Our target was 5-dehydro-4-deoxy-D-glucuronate isomerase, a bacterial enzyme. The site was a largely hydrophobic face of beta strands, bordered by loops and charged side chains.

Here is the target: MPPPDPGDTANSNRRTIYKYLVPDVLPTCQLLMGMTRLEEGSLWNTMPCHTHERRMEAYFYFDMADDSLVFHMMGEPQETRHLVVRNRQAVLSPSWSLHSGVGTGSYTFIWAMVGENQTFPDMDHVAMSDLR

And here is the starting minibinder, 66 residues long: SVEIEIDPDGNVTRARLTPDDDDDPEELVIEELDPDDPNIIVIRFFFNGEQLAELTIDGDKVTVTV

Computed backbone of the complex, before any changes:
Amino acid sequence: MPPPDPGDTANSNRRTIYKYLVPDVLPTCQLLMGMTRLEEGSLWNTMPCHTHERRMEAYFYFDMADDSLVFHMMGEPQETRHLVVRNRQAVLSPSWSLHSGVGTGSYTFIWAMVGENQTFPDMDHVAMSDLR
Amino acid sequence: SVEIEIDPDGNVTRARLTPDDDDDPEELVIEELDPDDPNIIVIRFFFNGEQLAELTIDGDKVTVTV
């Protein structure tokens, strides 16, 4: 696996990304899957973004302190929703939805994307100033 | 339309996507199993009733079975 994007401290998103099921290895796979582990002190799993190649997405959060929370942002950029997620809880959402999370402490999560003929997604950046 | 289910107590989380046009509904289910060892996490992913993968997390060791 190539070295993951380490992030940086200024954005509180230093992390390690593990890709387990990606179409580069298995192009007929209906499931993309990986894991992202935030370093201690980092809180953001990803900046707000969305993809347009998947039909459904799943996020399973774990390795969180018992009193810790993740605020999982989803929905359209102009009409965002925020879920309160605790250790060993999951969020399922459509692929057109934003996906971003910020925790009260570091955490790890499994990400999965499902549908036929899945490819590794291109991510579209969404500016923080565009969120409502 | 989209129907999303989050089970805060749950071993099963379900999302059901119903398209606005003539496509059939699609369903993604995540099932967390309760293994004998509480330090191990086992998760199964189902799409339209078919198990696509099982993920086992044992500390730093992650095993994926398709």

The binder laid its own strands across target residues including Met33, Met56, Phe60, Phe62, Leu92 and Val114. Every structure and binding effect here came from computation, not experiment. Each mutant was made from the best binder so far, which I'll call the parent.

## Mutant 1

We began with Thr13Asp, Leu17Val, Ala53Lys and Leu55Asn. The binder's Thr13 had rested on target Ala90 and Leu92, its Leu17 on Met56, and its Leu55 on Met33 and Ile110, while its Ala53 only grazed the surface.

Together, these were expected to weaken binding greatly, and no reliable pose emerged. Putting polar groups against hydrophobic surface was a likely cause.

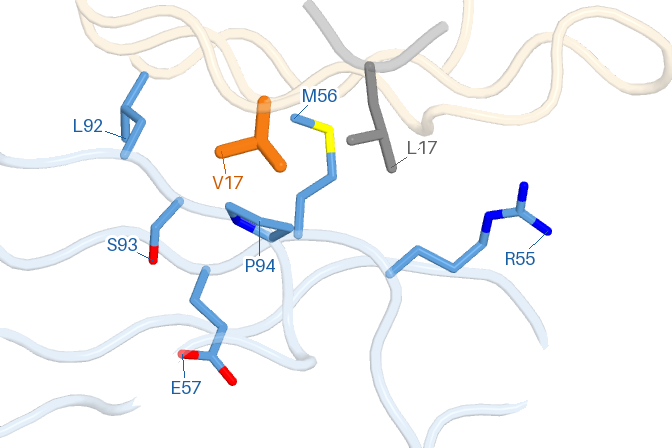
Leu17Val laid onto the parent's pose, with the old side chain gray, the new one orange, and target residues including Met56 and Leu92 blue. The close-ups each come from a single predicted structure, whose polar contacts are dashed; the description keeps to bonds found in a majority of the models.

## Mutant 2

Next came Val2Trp, Glu26Trp, Ile40Lys and Ile57Met. The binder's Val2 had touched target Pro94, its Glu26 had paired with Arg55, its Ile40 had brushed Arg88, and its Ile57 had met Phe62 and Ile110.

When you made these mutations, predicted binding went down sharply. With no trustworthy pose, I can only suggest that the bulky tryptophans fitted poorly or that lysine repelled target Arg88.

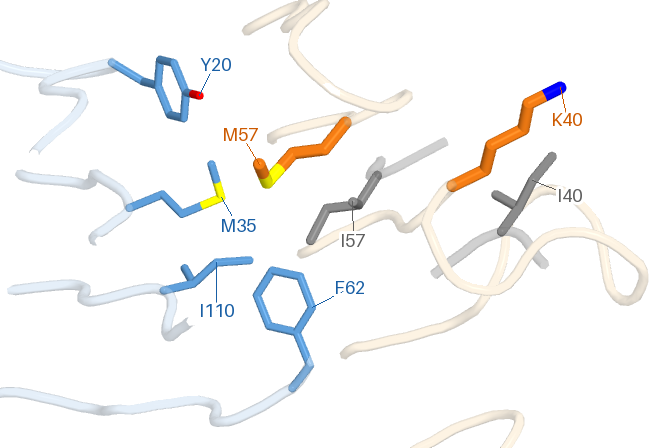
Ile57Met and Ile40Lys, with target Tyr20, Met35, Phe62 and Ile110.

## Mutant 3

This one combined Leu28Lys, Ile40Glu and Phe45Arg. Binder position 40 was peripheral, but Leu28 had covered target Met56, Leu92 and Val114, and Phe45 had covered target Met33 and Ala112.

Note the result: much weaker predicted affinity, and no dependable pose. Burying charges means stripping away their water, which this hydrophobic patch probably couldn't repay.

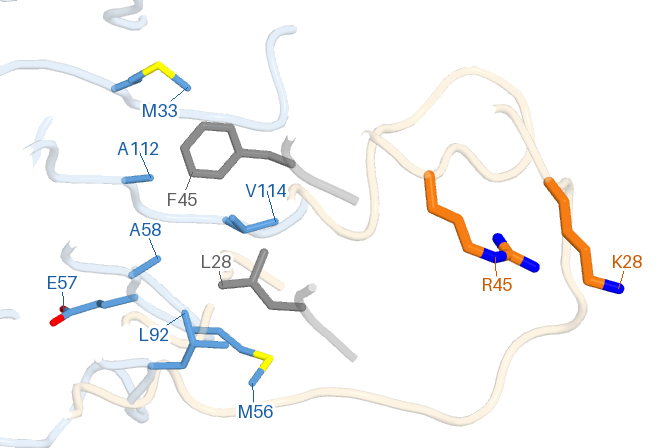
Phe45Arg and Leu28Lys laid onto the parent's pose, near target Met33, Met56, Ala112 and Val114.

## Mutant 4

Now consider Pro8Ala, Leu17Gln and Glu32Tyr. The binder's Pro8 had no lasting contact, its Leu17 lay on target Met56, and its Glu32 touched target Phe60 and formed a salt bridge with Arg88.

Computed affinity roughly matched the parent's, so the parent stayed. Gln17 kept its contact and hydrogen-bonded to target Ser95, while Tyr32 kept target Phe60 but lost the salt bridge. Binder Glu26 also let go of target Arg55, so gains and losses may have cancelled.

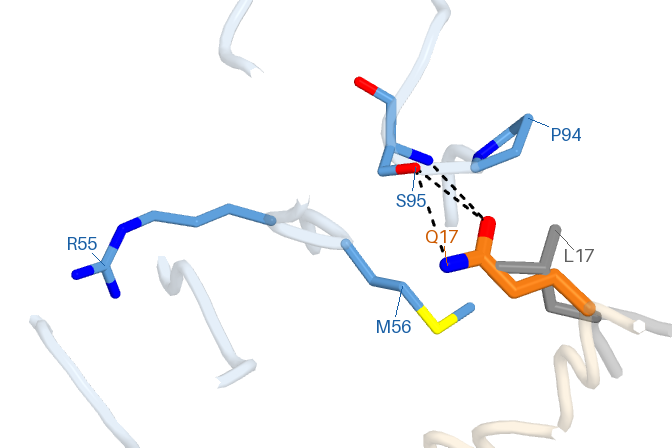
Leu17Gln, with target Arg55, Met56, Pro94 and Ser95.

## Mutant 5

Then we had Asp23Glu, Leu52Ala, Ala53Ser and Val62Phe. The binder's Asp23 had paired with target Arg55, its Leu52 had touched Leu31, and its Val62 had met Tyr20 and Met35. Its Ala53 made little contact.

The prediction was that these left the binder holding less tightly. The pose was uncertain, but lost packing at 52 or crowding at 62 could have contributed.

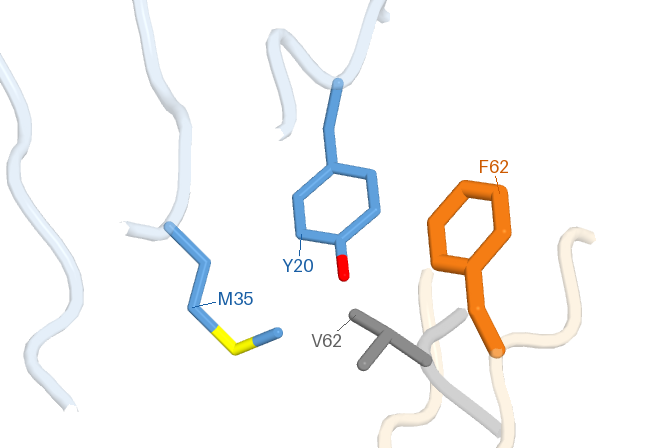
Val62Phe, with target Tyr20 and Met35.

## Mutant 6

Ile43Leu came alone, on the binder's fourth strand, where isoleucine had leaned against target Phe60.

Judged against the parent, it conferred better predicted binding and was carried forward. Leucine still met Phe60, and the backbone of binder Asp37 gained a hydrogen bond to target Arg88, although salt bridges to target Arg55 and Arg37 disappeared. Perhaps moving the side chain's branch outward suited the aromatic ring better.

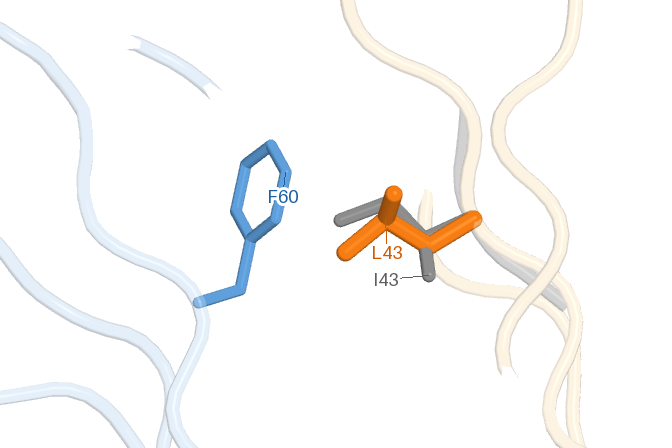
Ile43Leu beside target Phe60.

## Mutant 7

Glu27Asp shortened a third-strand side chain that had only skimmed target Met56.

It was expected to weaken binding. Aspartate made no lasting contact, and elsewhere contacts with target Leu92 and Arg88 passed between binder residues. That reshuffling didn't clearly explain the loss.

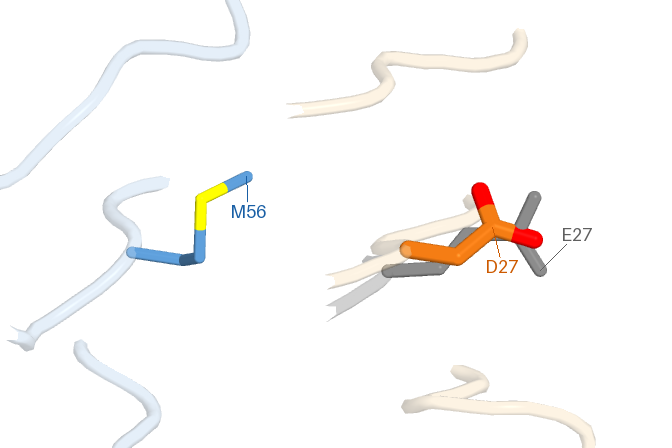
Glu27Asp, with target Met56.

## Mutant 8

Here the mutations were Glu27Lys, Phe47Met, Ile57Val and Asp60Trp. Binder positions 27 and 60 hardly reached the target, whereas Phe47 had sat on target Val114, and Ile57 on target Phe62 and Ile110.

When you made all four, computed binding fell steeply, with no convincing pose. Losing the ring at 47 and trimming 57 may have loosened two patches at once.

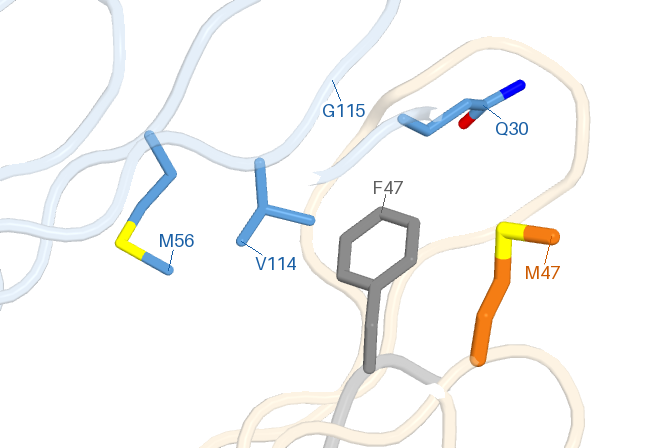
Phe47Met, with target Gln30, Met56, Val114 and Gly115.

## Mutant 9

Asp22Gly and Ile40Val altered binder loop residues with little or no contact. With them came Leu43Lys, opposite target Phe60, and Val64Ala, where valine had touched target Tyr20, Leu21 and Met33.

The thing to note was a large drop in predicted affinity. No pose was reliable, but I'd suspect the charge facing Phe60, perhaps compounded by a gap at 64.

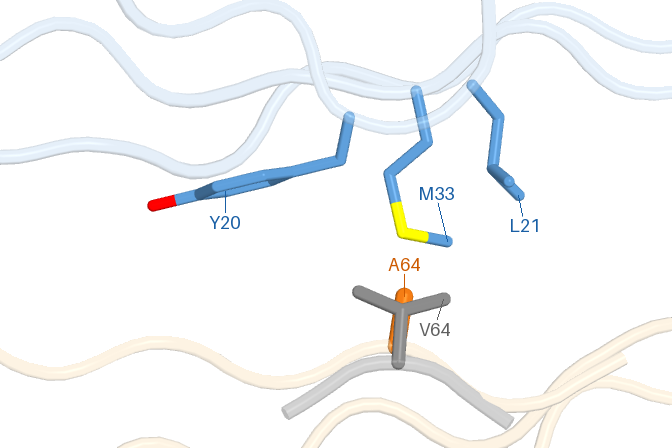
Val64Ala laid onto the parent's pose, near target Tyr20, Leu21 and Met33.

## Mutant 10

Take Val2Glu, Pro19Glu, Asn39Asp and Phe47Tyr. The binder's Val2 had touched target Pro94 and its Phe47 target Val114, while Pro19 and Asn39 had no stable partners there.

Computed affinity increased, and this became the parent. Glu19 lay against target Met56, Pro94 and Ser95, hydrogen-bonding to both the backbone and side chain of that serine. Tyr47 added target Gln30 and Gly115, and binder Leu17 spread onto target Leu92, Ser93 and Pro94. Glu2 made only slight contact, and Asp39 nothing lasting. Engaging the target's loops probably helped, though the four mutations weren't separated.

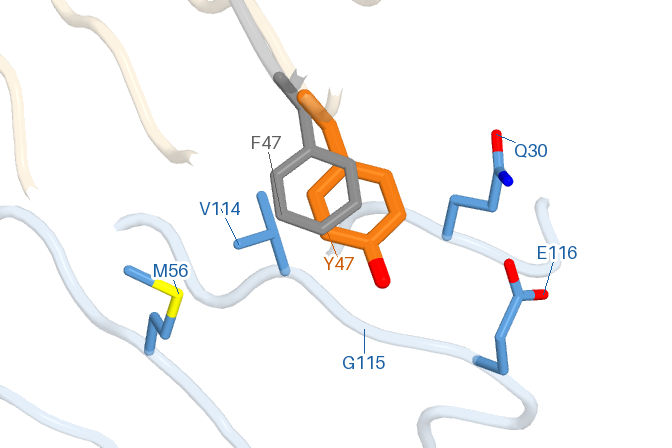
Phe47Tyr, with target Gln30, Val114, Gly115 and their neighbours.

## Mutant 11

Glu19Lys reversed the charge of the binder residue that had just reached target Met56, Pro94 and Ser95.

This left the binder, by prediction, less tightly bound. Lysine held none of those contacts. Glutamate can accept hydrogen bonds, whereas lysine's charged tip only donates them, so this loop seemed to prefer an acceptor.

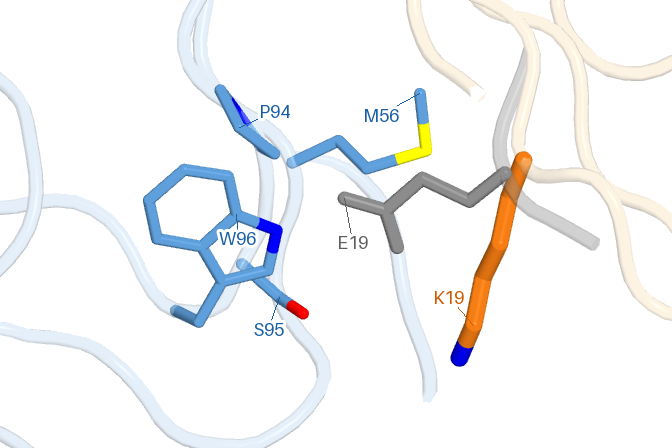
Glu19Lys, with target Met56, Pro94, Ser95 and Trp96.

## Mutant 12

Next were Phe45Ala, Glu50Arg, Leu52Phe and Ile57His. The binder's Phe45 had covered target Met33 and Ala112, its Glu50 had grazed Gln30, its Leu52 had met Gln30 and Leu31, and its Ile57 had met Phe62 and Ile110.

Against the parent, these conferred greatly diminished modelled binding, without a credible pose. Removing a central ring while putting polar histidine against hydrophobic residues plausibly undermined the core.

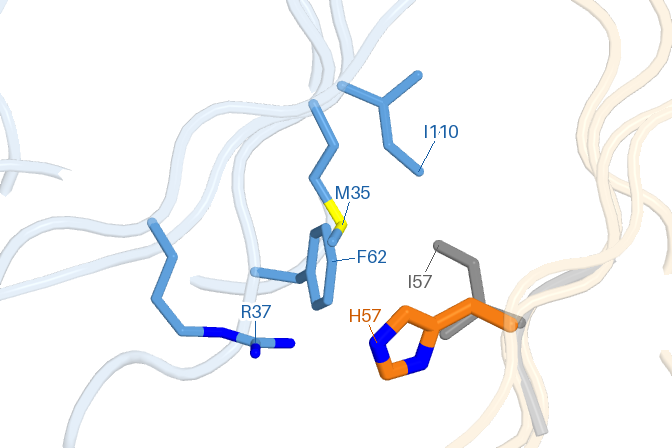
Ile57His, with target Met35, Arg37, Phe62 and Ile110.

## Mutant 13

Leu28Phe, Ile30Leu and Glu32Ala all lay on the binder's third strand. Leu28 had contacted target Met56, Glu57, Ala58, Leu92 and Val114. Ile30 had touched target Ala90, and Glu32 had met target Phe60 and paired with Arg88.

The trio was expected to improve binding, and gave us a new parent. Phe28 exchanged target Leu92 for Ala112, and Leu30 moved onto target Phe60, which Ala32 now scarcely reached. The binder's loop from Gly10 to Val12 gained backbone hydrogen bonds with target Gln89 and Arg88, possibly outweighing the lost salt bridge and other lost bonds to Arg88.

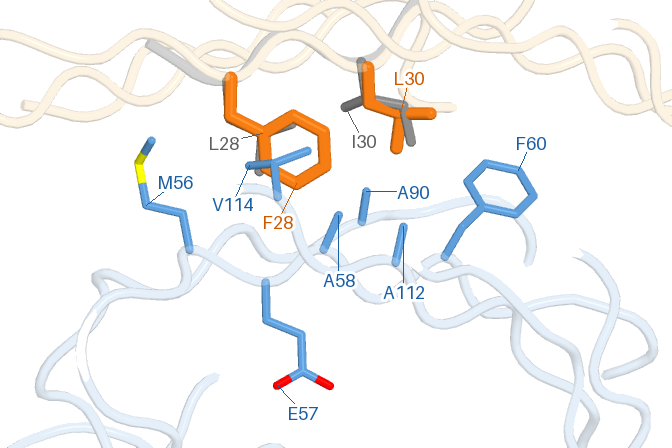
Leu28Phe and Ile30Leu, with target residues including Met56, Phe60, Ala90 and Ala112.

## Mutant 14

Then came Ile40Trp, Ile41Met and Ala53Trp. The binder's Ile41 had nestled against target Phe60, Phe62 and Arg88, while its Ile40 had brushed Arg88, and its Ala53 had brushed Leu21 and Leu31.

When you made these, predicted binding went far down. Positions 40 and 41 kept their partners, and Trp53 pressed on target Leu21, Met33 and Ala112. But the binder shifted, and its Glu19 lost a hydrogen bond to target Ser95. Trp53 may have acted as a wedge.

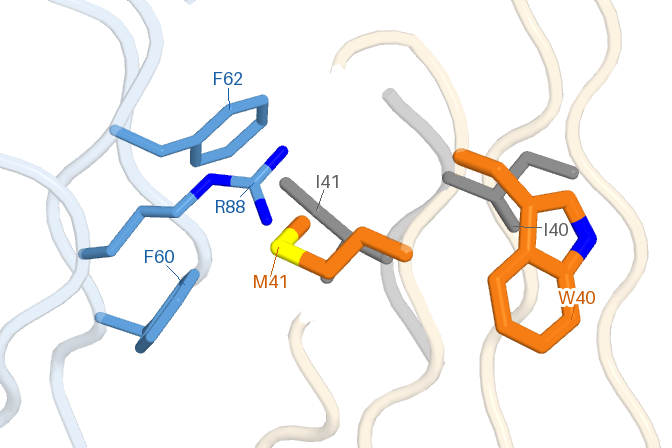
Ile41Met and Ile40Trp, with target Phe60, Phe62 and Arg88.

## Mutant 15

Phe28Leu restored the binder's original leucine, replacing a ring that had touched target Met56, Glu57, Ala58, Ala112 and Val114.

Notice that predicted affinity stayed about the same, so the parent kept phenylalanine. Leucine held all those contacts except Ala112. That suggested the earlier gain owed more to Ile30Leu, Glu32Ala or both.

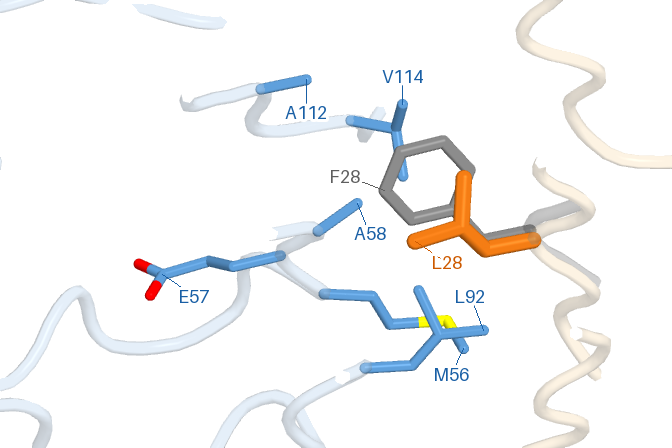
Phe28Leu, with target residues including Met56, Ala58, Ala112 and Val114.

## Mutant 16

This mutant carried Leu17Val, Ala32Ile and Val64Glu. The binder's Leu17 had spanned target Met56 and Leu92 through Pro94, its Ala32 had skimmed Phe60, and its Val64 had met Tyr20, Leu21 and Met33.

Computed affinity decreased relative to the parent. Val17 kept its partners and Ile32 settled on target Phe60, but Glu64 retained only target Tyr20, and the binder's loop lost its bonds to target Arg88 and Gln89. Either loss might have been responsible.

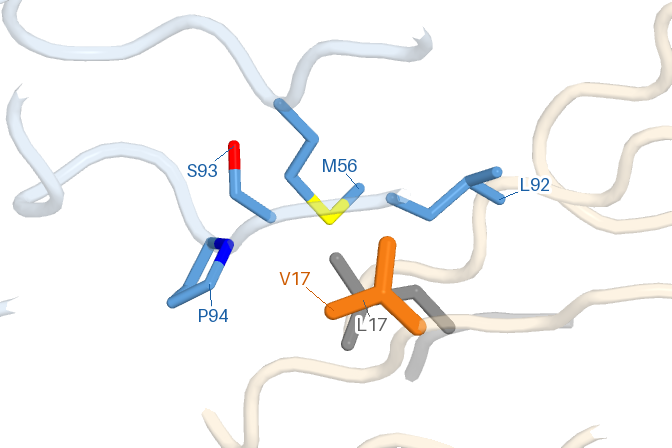
Leu17Val, with target Met56, Leu92, Ser93 and Pro94.

## Mutant 17

Now take Ile4Leu, Ile40Trp and Leu55Val. The binder's Ile4 and Ile40 had lightly touched target Ala90 and Arg88 respectively, while its Leu55 had bridged target Tyr20, Met33 and Ile110.

As modelled, these left the binder holding far less tightly. Leu4 gained target Met74 and Leu92, and Trp40 stayed marginal, but Val55 kept only target Met33. Valine was probably too short, although the loop's bonds to target Arg88 and Gln89 also vanished.

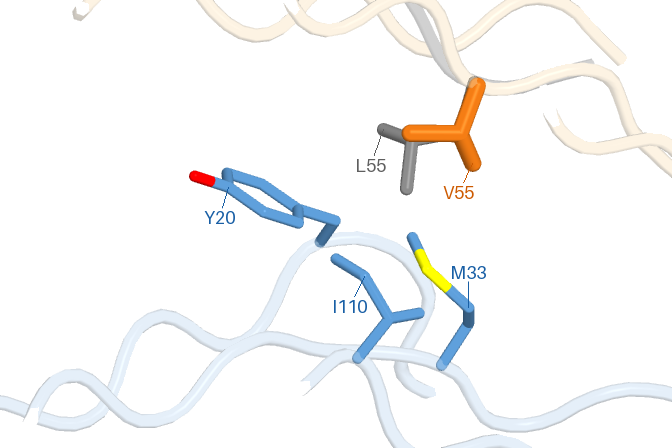
Leu55Val, with target Tyr20, Met33 and Ile110.

## Mutant 18

Here we had Ile41Glu, Phe45Leu and Leu55Met. The binder's Ile41 had contacted target Phe60, Phe62 and Arg88, its Phe45 had covered Leu31, Met33 and Ala112, and its Leu55 had met Tyr20, Met33 and Ile110.

Judged against the parent, they conferred much poorer predicted binding, and the pose was unresolved. A carboxylate against two aromatic rings was a plausible cause, alongside reduced bulk at 45.

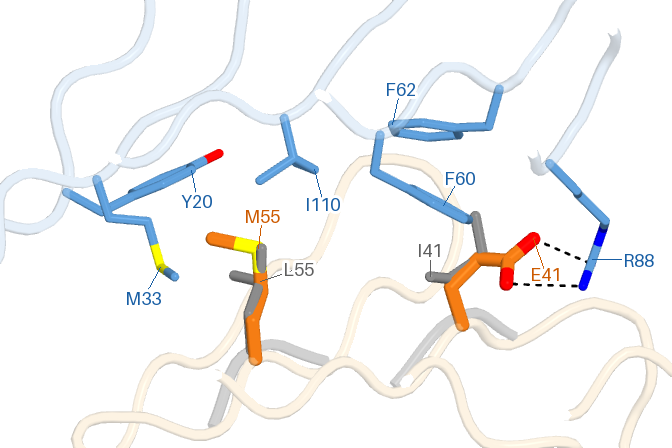
Leu55Met and Ile41Glu, with target Tyr20, Met33, Phe60, Phe62, Arg88 and Ile110.

## What the predictions favored

The best design overall was mutant 13: SEEIEIDPDGNVTRARLTEDDDDDPEEFVLEALDPDDPDIIVLRFFYNGEQLAELTIDGDKVTVTV

It carried Val2Glu, Pro19Glu, Leu28Phe, Ile30Leu, Glu32Ala, Asn39Asp, Ile43Leu and Phe47Tyr. Its predicted binding was far better than the starting design's, and its interface was modelled with confidence.

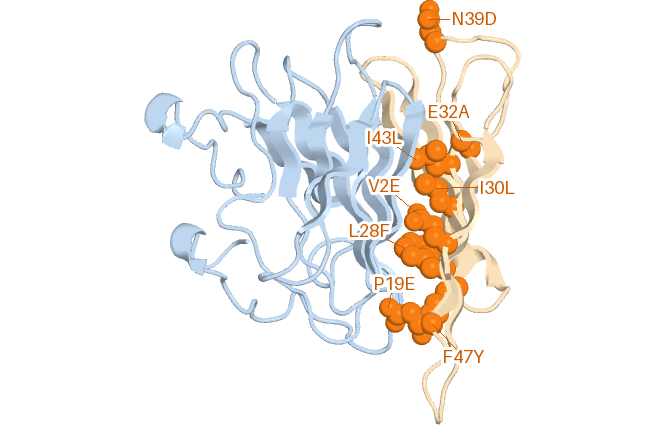
The whole final complex, with the target pale blue, the binder pale orange and the mutated side chains as orange spheres.

So what did this target want? Above all, the predictions favored a well-fitted hydrophobic face. The binder's Leu30, Ile41, Leu43 and Ile57 covered the patch formed by target Phe60, Phe62 and Ile110. Its Phe45, Leu55 and Val64 surrounded target Met33, and either leucine or phenylalanine served at 28, opposite target Met56 and Val114.

Around that core, they favored hydrogen bonds, from binder Glu19 to target Ser95 and from the backbone of binder Gly10 and Val12 to target Gln89 and Arg88. Binder Leu17 and Tyr47 extended the packing onto the target's loops, while the original salt bridges appeared dispensable.

They disfavored lysine at binder position 19 and aspartate at 27. The other warnings came from combined mutations and were less certain: avoid charges at 28, 41, 43, 45 and 64, a short or polar side chain at 55, and tryptophan at 53.